Q: The target is a DUF2218 domain-containing protein from Roseibium: MRHSIKTVVQTESARKYLQQLCKHFAHKVPANWTEEAGSVTFPYGDCTMQATESELVIQCETGEPGNIALLKDVIESHLQKFAWRETPQLIWQEHQAAAS

The starting design is a 93-residue minibinder: GFSRRQAEIMVALFVAFLNIIRNRMGFRYDQAPPELRRRIARFMAGGPEAEGEGMRRELRRILREIRRRLRRRNRREFDRRLRELREEMRRRQ

Here is the predicted structure of the unmutated complex.
Amino acid sequence: MRHSIKTVVQTESARKYLQQLCKHFAHKVPANWTEEAGSVTFPYGDCTMQATESELVIQCETGEPGNIALLKDVIESHLQKFAWRETPQLIWQEHQAAAS
Amino acid sequence: GFSRRQAEIMVALFVAFLNIIRNRMGFRYDQAPPELRRRIARFMAGGPEAEGEGMRRELRRILREIRRRLRRRNRREFDRRLRELREEMRRRQ
């Protein structure tokens, strides 16, 4: 059973935050990114990011439901650190999918 | 580099350890106090500014706090599993 979460953050700094997040996480885990897209592979879940001029979309998934709170905490604490001036409030949508 | 590889291994082993203590001893990350959750999340995702010894010290601090919150009947098994974790970390250096 795969569990996923998604948040959409309205911001004019989406490309900047994407790069800051991915660059920071790359210190400990595999991460790849461009100006508009990123992926980060944590031992507790996989996250992808997409940035436009006005939106940062972050999606994460895991096979272990106990890791959802950890994924949220990791993303929120780091984005809020980089975005302290605008203090974005993250609203997560959760979804559960059976393996095909 | 090499320092990142060691960090990746340490995080992966700790995640596996958390799954064991959740399943066998009832420690649930989502029910832990906010300060412990914050410390765990920082350990799991923060880039270490210090070398690997700083990460090892932080992991020891986190594990002590988790142990303190377990029911007393679970602490013997926790200590056994912790010894196994430390040995596995040494083997993978």

Where do they meet?

A: The binder's first helix lies along target Lys28, Pro43 and Tyr44. Its second helix meets target Phe25, Leu70, Asp73 and Val74. All structures and binding effects here are computed rather than measured, so they may be mistaken.

Q: Could Ala7 to Leu, Arg22 to Lys, Ala41 to Leu and Phe43 to Tyr together cost the binder some of its grip?

A: Yes, the predicted grip loosens greatly. Originally, binder Ala7 and Phe43 contact target Lys28, binder Arg22 pairs with target Glu64, and binder Ala41 rests against target Asp73 and Val74. The leucines may crowd these spots, but the mutant cannot be placed reliably, so the cause is uncertain.

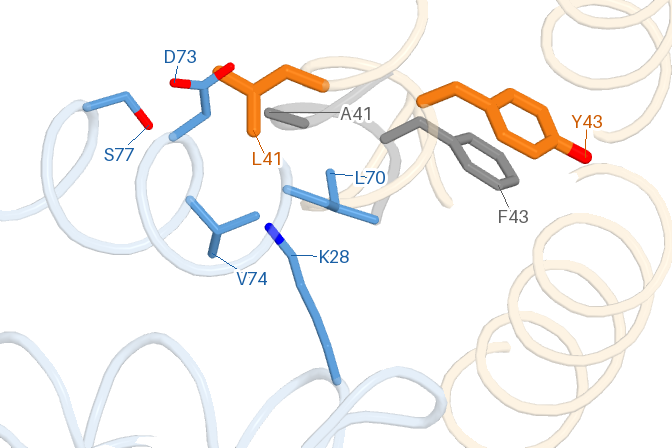
Binder Ala41 to Leu and Phe43 to Tyr, with old side chains gray, new ones orange, and target residues, including Lys28, Asp73 and Val74, blue. Dashes in these pictures mark polar contacts in a single prediction; the text counts only contacts that most of the models share.

Q: Is the starting design likely to gain or lose affinity with Arg4 to Asn, Ala12 to Asp, Arg37 to Tyr and Pro48 to Arg?

A: It is predicted to lose a great deal. The mutant gives up Arg4, which hydrogen-bonds to the target backbone at Ala26 and Val29, and Arg37, which forms a salt bridge with target Asp73. Either could matter, but its binding position is too uncertain to tell.

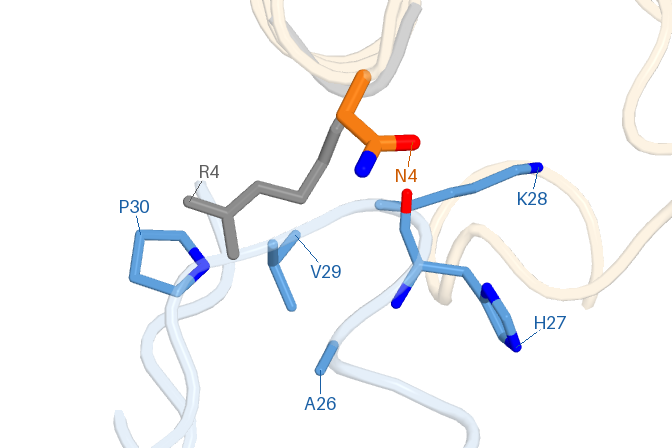
Binder Arg4 to Asn, overlaid on the starting pose beside target Ala26 through Pro30.

Q: Do Arg4 to Gln, Glu8 to Ala, Phe43 to Met and Ala45 to Leu strengthen the hold?

A: No, modelled binding gets much weaker. Binder Gln4 lacks arginine's hydrogen bonds, and positions 8 and 43 let go of target Lys28. Binder Leu45 reaches more residues, but Met44 loses its backbone hydrogen bond to target Tyr44, suggesting a displaced second helix.

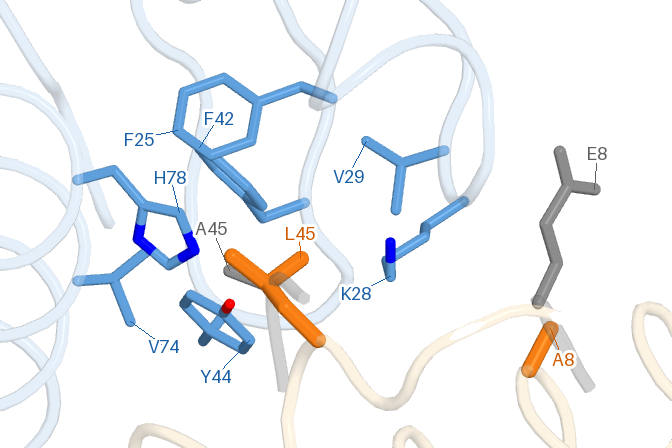
Binder Ala45 to Leu and Glu8 to Ala, with target Phe25, Lys28, Phe42 and Val74.

Q: So if I introduce only Glu8 to Leu, does binding go down?

A: No, predicted binding goes up, and this becomes the current lead. Binder Glu8 lies against target Lys28, whereas leucine meets target Pro43. A nonpolar side chain probably suits that proline ring, and it costs less to bury than a charge.

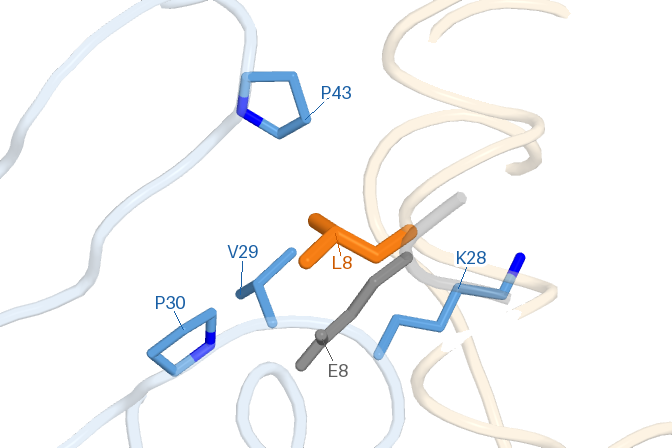
Binder Glu8 to Leu, with target Lys28, Val29, Pro30 and Pro43.

Q: Is adding Gln6 to Thr a gain, a loss or neutral?

A: Neutral in the predictions, so it is not kept. Neither residue at this first-helix position makes lasting contact with the target.

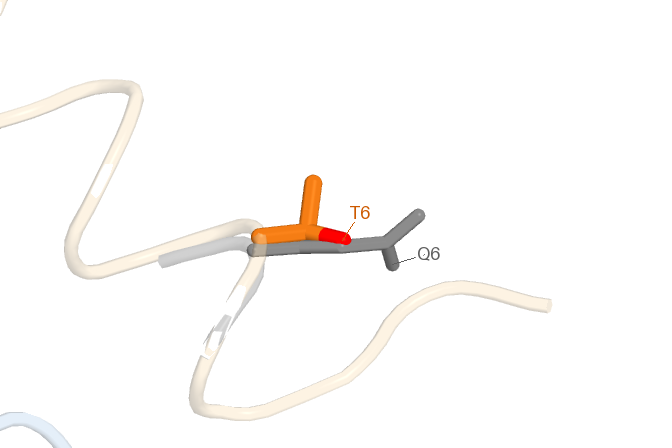
Binder Gln6 to Thr, with no target residue near enough to draw.

Q: Does a mutant with Arg4 to Phe, Val15 to Leu, Phe43 to Glu and Gly46 to Gln bind more tightly than the current lead?

A: No, computed binding is far weaker. Binder Phe4 still meets target His27 and Lys28, but its ring cannot replace arginine's hydrogen bond to target Val29. A backbone hydrogen bond with target Lys28 passes from binder position 43 to 46. Binder Leu15 reaches target Pro43 while binder Leu8 and Ala12 leave it, so the first helix may sit less well.

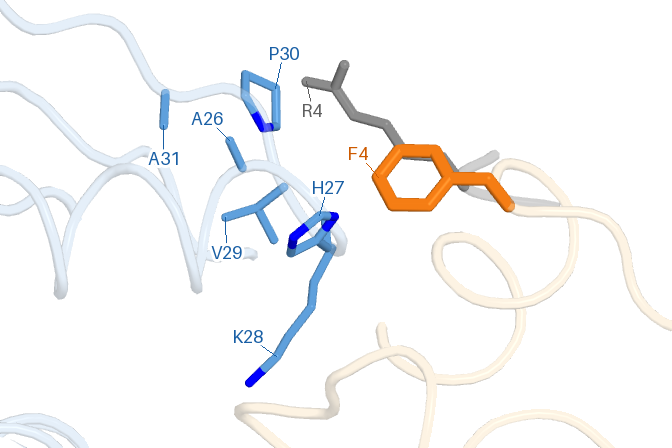
Binder Arg4 to Phe, beside target Ala26 through Ala31.

Q: Could Ala45 to Leu alone cost some grip?

A: Yes, the modelled grip loosens sharply. Alanine fits against target Phe25 and Val74, and leucine also reaches target Phe42 and His78. However, binder Ala41 loses target Asp73 and Val74, and binder Ala12 loses target Pro43. The bulk seems to prop the surfaces apart, despite the largely nonpolar surroundings.

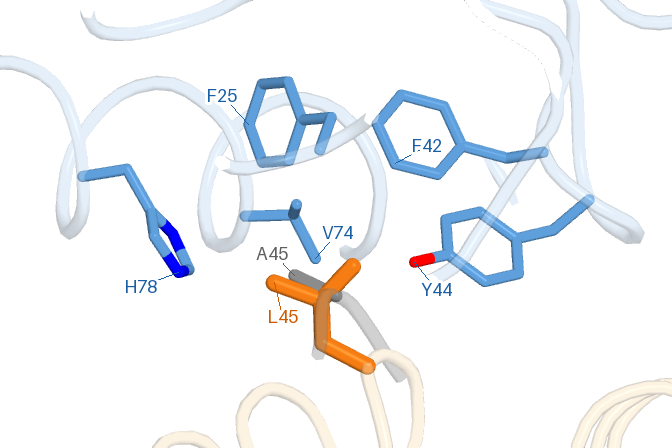
Binder Ala45 to Leu, among target Phe25, Phe42, Val74 and His78.

Q: How would you assess the affinity with Val11 to Ile, Ala45 to Gly, Pro48 to Glu and Arg71 to Pro?

A: A gain is expected, and all four join the current lead. Binder Ile11 keeps valine's contacts with target Pro43 and Tyr44, and binder Leu8 now reaches target Pro30. Binder Gly45 trades alanine's packing for a backbone hydrogen bond to target His24. In the binder's loops, Glu48 adds a salt bridge to target Lys81, while Pro71 stays out of the interface. Closer seating and charge pairing may both help, but no mutation is isolated.

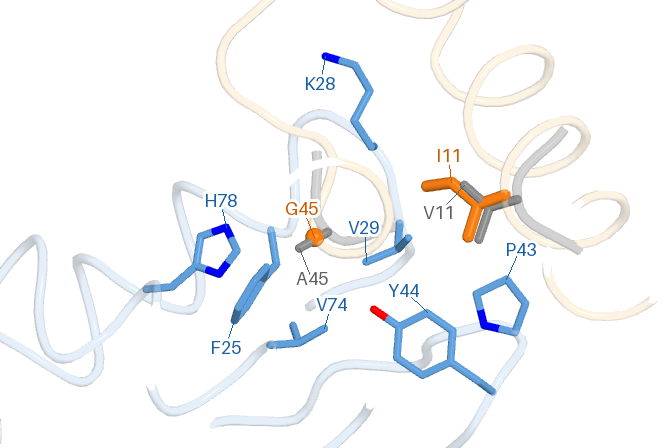
Binder Ala45 to Gly and Val11 to Ile, with target Phe25, Pro43, Tyr44 and Val74.

Q: Does Phe43 to Tyr with Gly45 to Leu strengthen the hold?

A: No, predicted binding weakens greatly. Binder position 43 engages the target in neither form. Binder Leu45 swaps the bond to target His24 for one to His78 and presses against target Phe25, Lys28 and Phe42. Binder Ala7, Leu8 and Ala41 all lose contacts, again suggesting crowding.

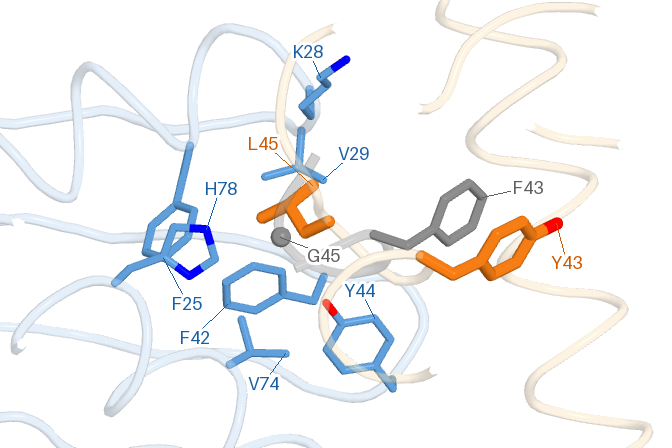
Binder Gly45 to Leu and Phe43 to Tyr, with target Phe25, Lys28, Phe42 and His78.

Q: If I introduce Ile11 to Met, Tyr29 to Trp, Gly46 to Lys and Glu49 to Met, does binding go down?

A: Yes, it is predicted to drop steeply. Binder Met11 loses target Tyr44. In the binder's loops, Trp29 still covers target Ala69 and Leu70 but loses the hydrogen bond to target Asp73, plausibly for want of tyrosine's hydroxyl. The new Lys46 and Met49 only graze the target. The blame could be shared.

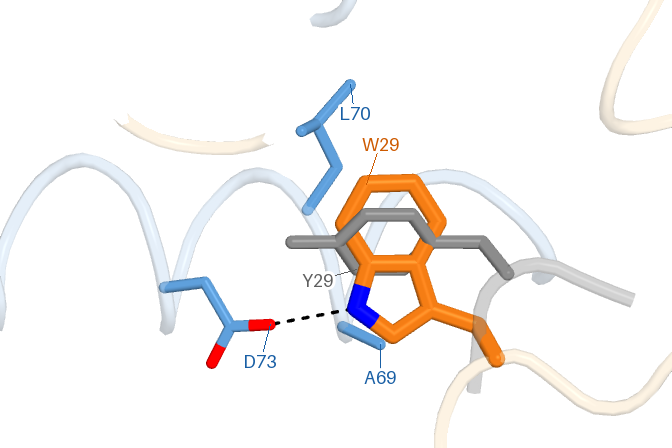
Binder Tyr29 to Trp, with target Ala69, Leu70 and Asp73.

Q: Gain, loss or neutral for Ala12 to Val with Asn19 to Ser?

A: Neutral, as modelled, and neither is kept. Binder Val12 meets target Pro43 as alanine does, and binder Ser19 gives up only faint contacts with target Glu64 and Asn67. Binder Leu8 slips off target Pro30 without evident cost.

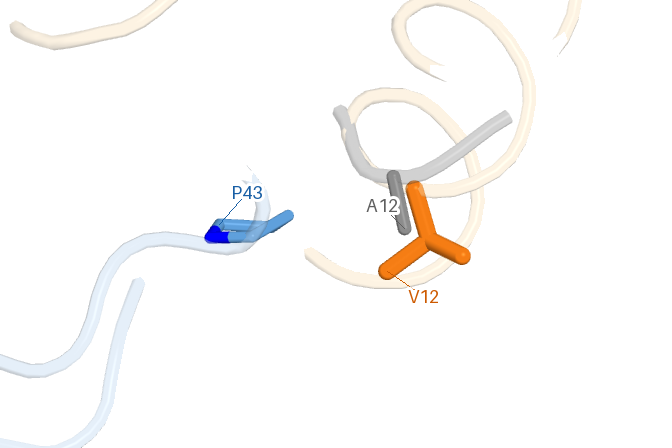
Binder Ala12 to Val, beside target Pro43.

Q: Does Arg37 to Met with Arg42 to Gly give tighter binding than the current lead?

A: No, computed binding is much weaker. Uncharged binder Met37 cannot keep the salt bridge to target Asp73, and binder Tyr29 loses its hydrogen bond to the same aspartate. Binder position 42 only brushes target His78 either way, though glycine could also destabilize the second helix.

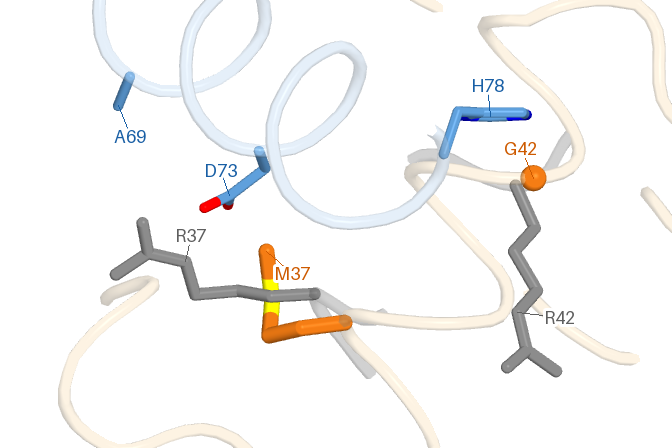
Binder Arg37 to Met and Arg42 to Gly, with target Ala69, Asp73 and His78.

Q: Could Asn23 to Arg loosen the grip?

A: No, the predicted grip stays about the same, and the current lead stands. Neither side chain at this first-helix position settles on the target, and new contacts from binder Asn19 and Gly46 bring no clear benefit.

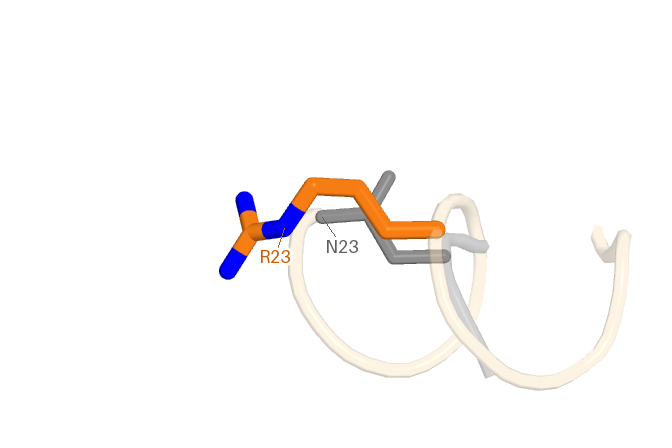
Binder Asn23 to Arg, with no target residue close enough to show.

Q: Is Arg42 to Lys likely to gain or lose affinity?

A: Probably neither; modelled affinity holds, and arginine stays. Both side chains are positive and merely skim target His78, so little changes.

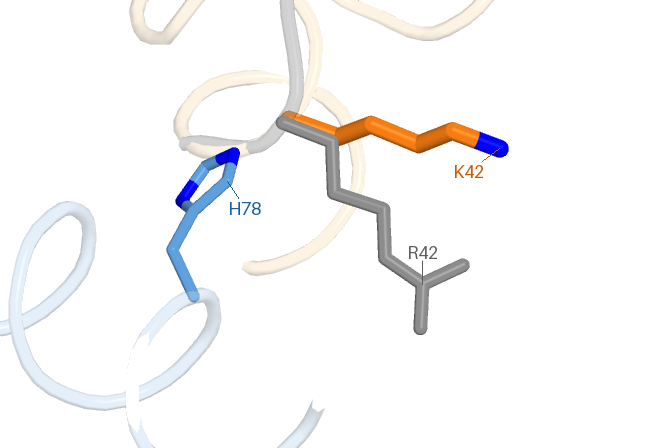
Binder Arg42 to Lys, near target His78.

Q: Does Met44 to Trp with Gly45 to Ile strengthen the hold?

A: No, binding is expected to be far weaker. Binder Trp44 keeps methionine's packing against target Tyr44 and Leu70 and adds Val74, while binder Ile45 meets target Phe25. Yet the backbone hydrogen bonds to target Tyr44 and His24 disappear. Larger side chains probably keep this helix end from approaching closely.

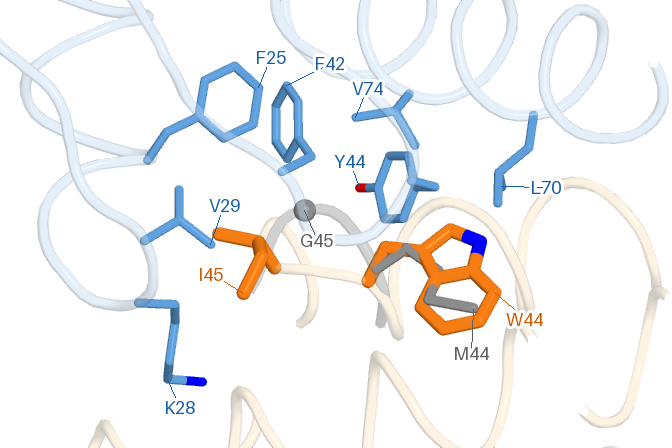
Binder Met44 to Trp and Gly45 to Ile, with target Phe25, Tyr44, Leu70 and Val74.

Q: So with Val15 to Ala and Leu85 to Met, does binding go down?

A: No, predicted binding rises, and both enter the current lead. Binder Ala15 still touches target Tyr44, while Met85, in the binder's fourth helix, is outside the interface. Binder Arg22 gains target Gly66, and binder Met55 leaves target Lys28. Alanine may let the first helix settle better, but its effect is not separated from that of Met85.

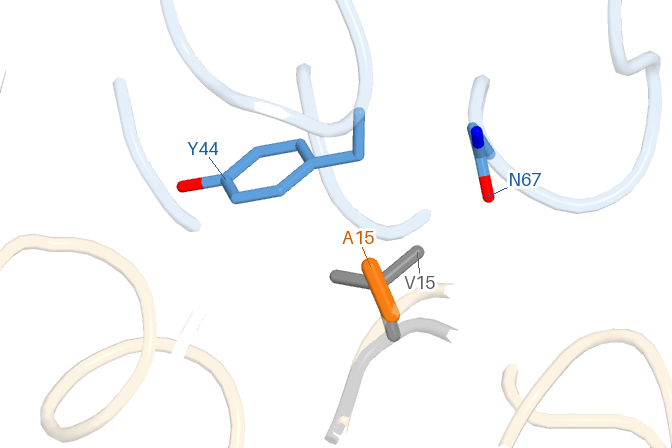
Binder Val15 to Ala, with target Tyr44 and Asn67.

Q: How would you label Ala7 to Leu with Ala15 to Leu: gain, loss or neutral?

A: A predicted loss. Binder Leu7 stays against target Lys28, and binder Leu15 touches target Pro43 as well as Tyr44. But binder Arg4 loses its hydrogen bond to target Ala26, and binder Leu8 leaves target Val29 and Pro30, as though the added bulk tilts the first helix.

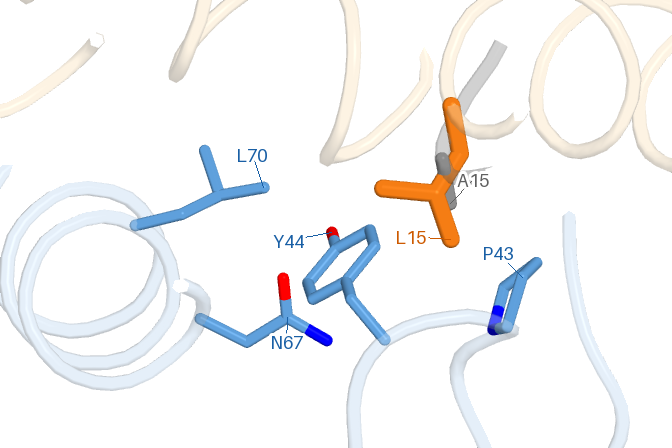
Binder Ala15 to Leu, with target Pro43, Tyr44, Asn67 and Leu70.

Q: Does the Arg22 to His mutant bind more tightly than the current lead?

A: No, computed binding is essentially unchanged, so arginine stays. Histidine gives up the contact with target Gly66, which apparently contributes little.

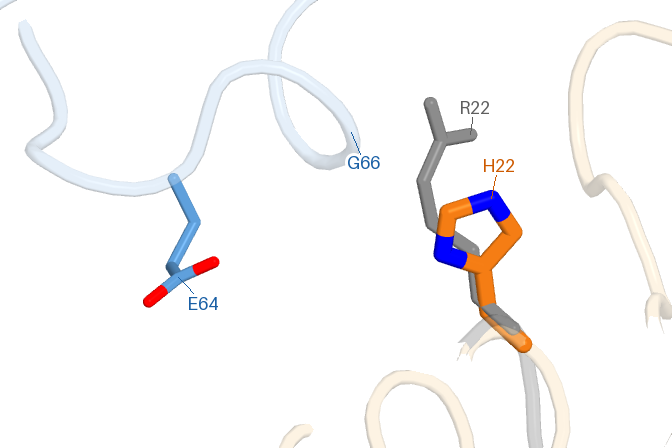
Binder Arg22 to His, with target Glu64 and Gly66.

Q: Which design comes out best overall?

A: The one carrying Glu8 to Leu, Val11 to Ile, Val15 to Ala, Ala45 to Gly, Pro48 to Glu, Arg71 to Pro and Leu85 to Met. It is predicted to bind far better than the start, with a confidently modelled interface: GFSRRQALIMIALFAAFLNIIRNRMGFRYDQAPPELRRRIARFMGGGEEAEGEGMRRELRRILREIRRRLPRRNRREFDRRLREMREEMRRRQ

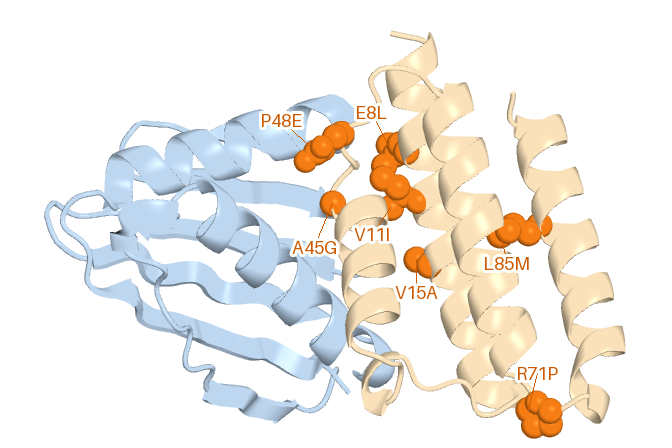
The final complex, with the target pale blue, the binder pale orange and side chains that differ from the start as orange spheres.

Q: What does this target want from a binder?

A: The predictions favor a nonpolar first-helix face, with binder Leu8 and Ile11 covering the patch formed by target Val29, Pro30, Pro43 and Tyr44, and small residues at binder positions 7, 12 and 15. Only Leu8 is shown to help by itself. On the binder's second helix, they favor Ala41, Met44 and Gly45, which appear to let the backbone approach target Tyr44 and His24.

Around that core, they favor matched polar partners: binder Arg4 for the target backbone at Ala26 and Val29, binder Tyr29 and Arg37 for target Asp73, and binder Glu48 for target Lys81. Mutants replacing Arg4, Tyr29 or Arg37 all fare badly, though each carries other mutations.

The clearest thing to avoid is bulk at binder position 45, and probably at 7, 15, 41 and 44 too. In these models, a larger side chain often gains contacts of its own while its neighbors lose theirs.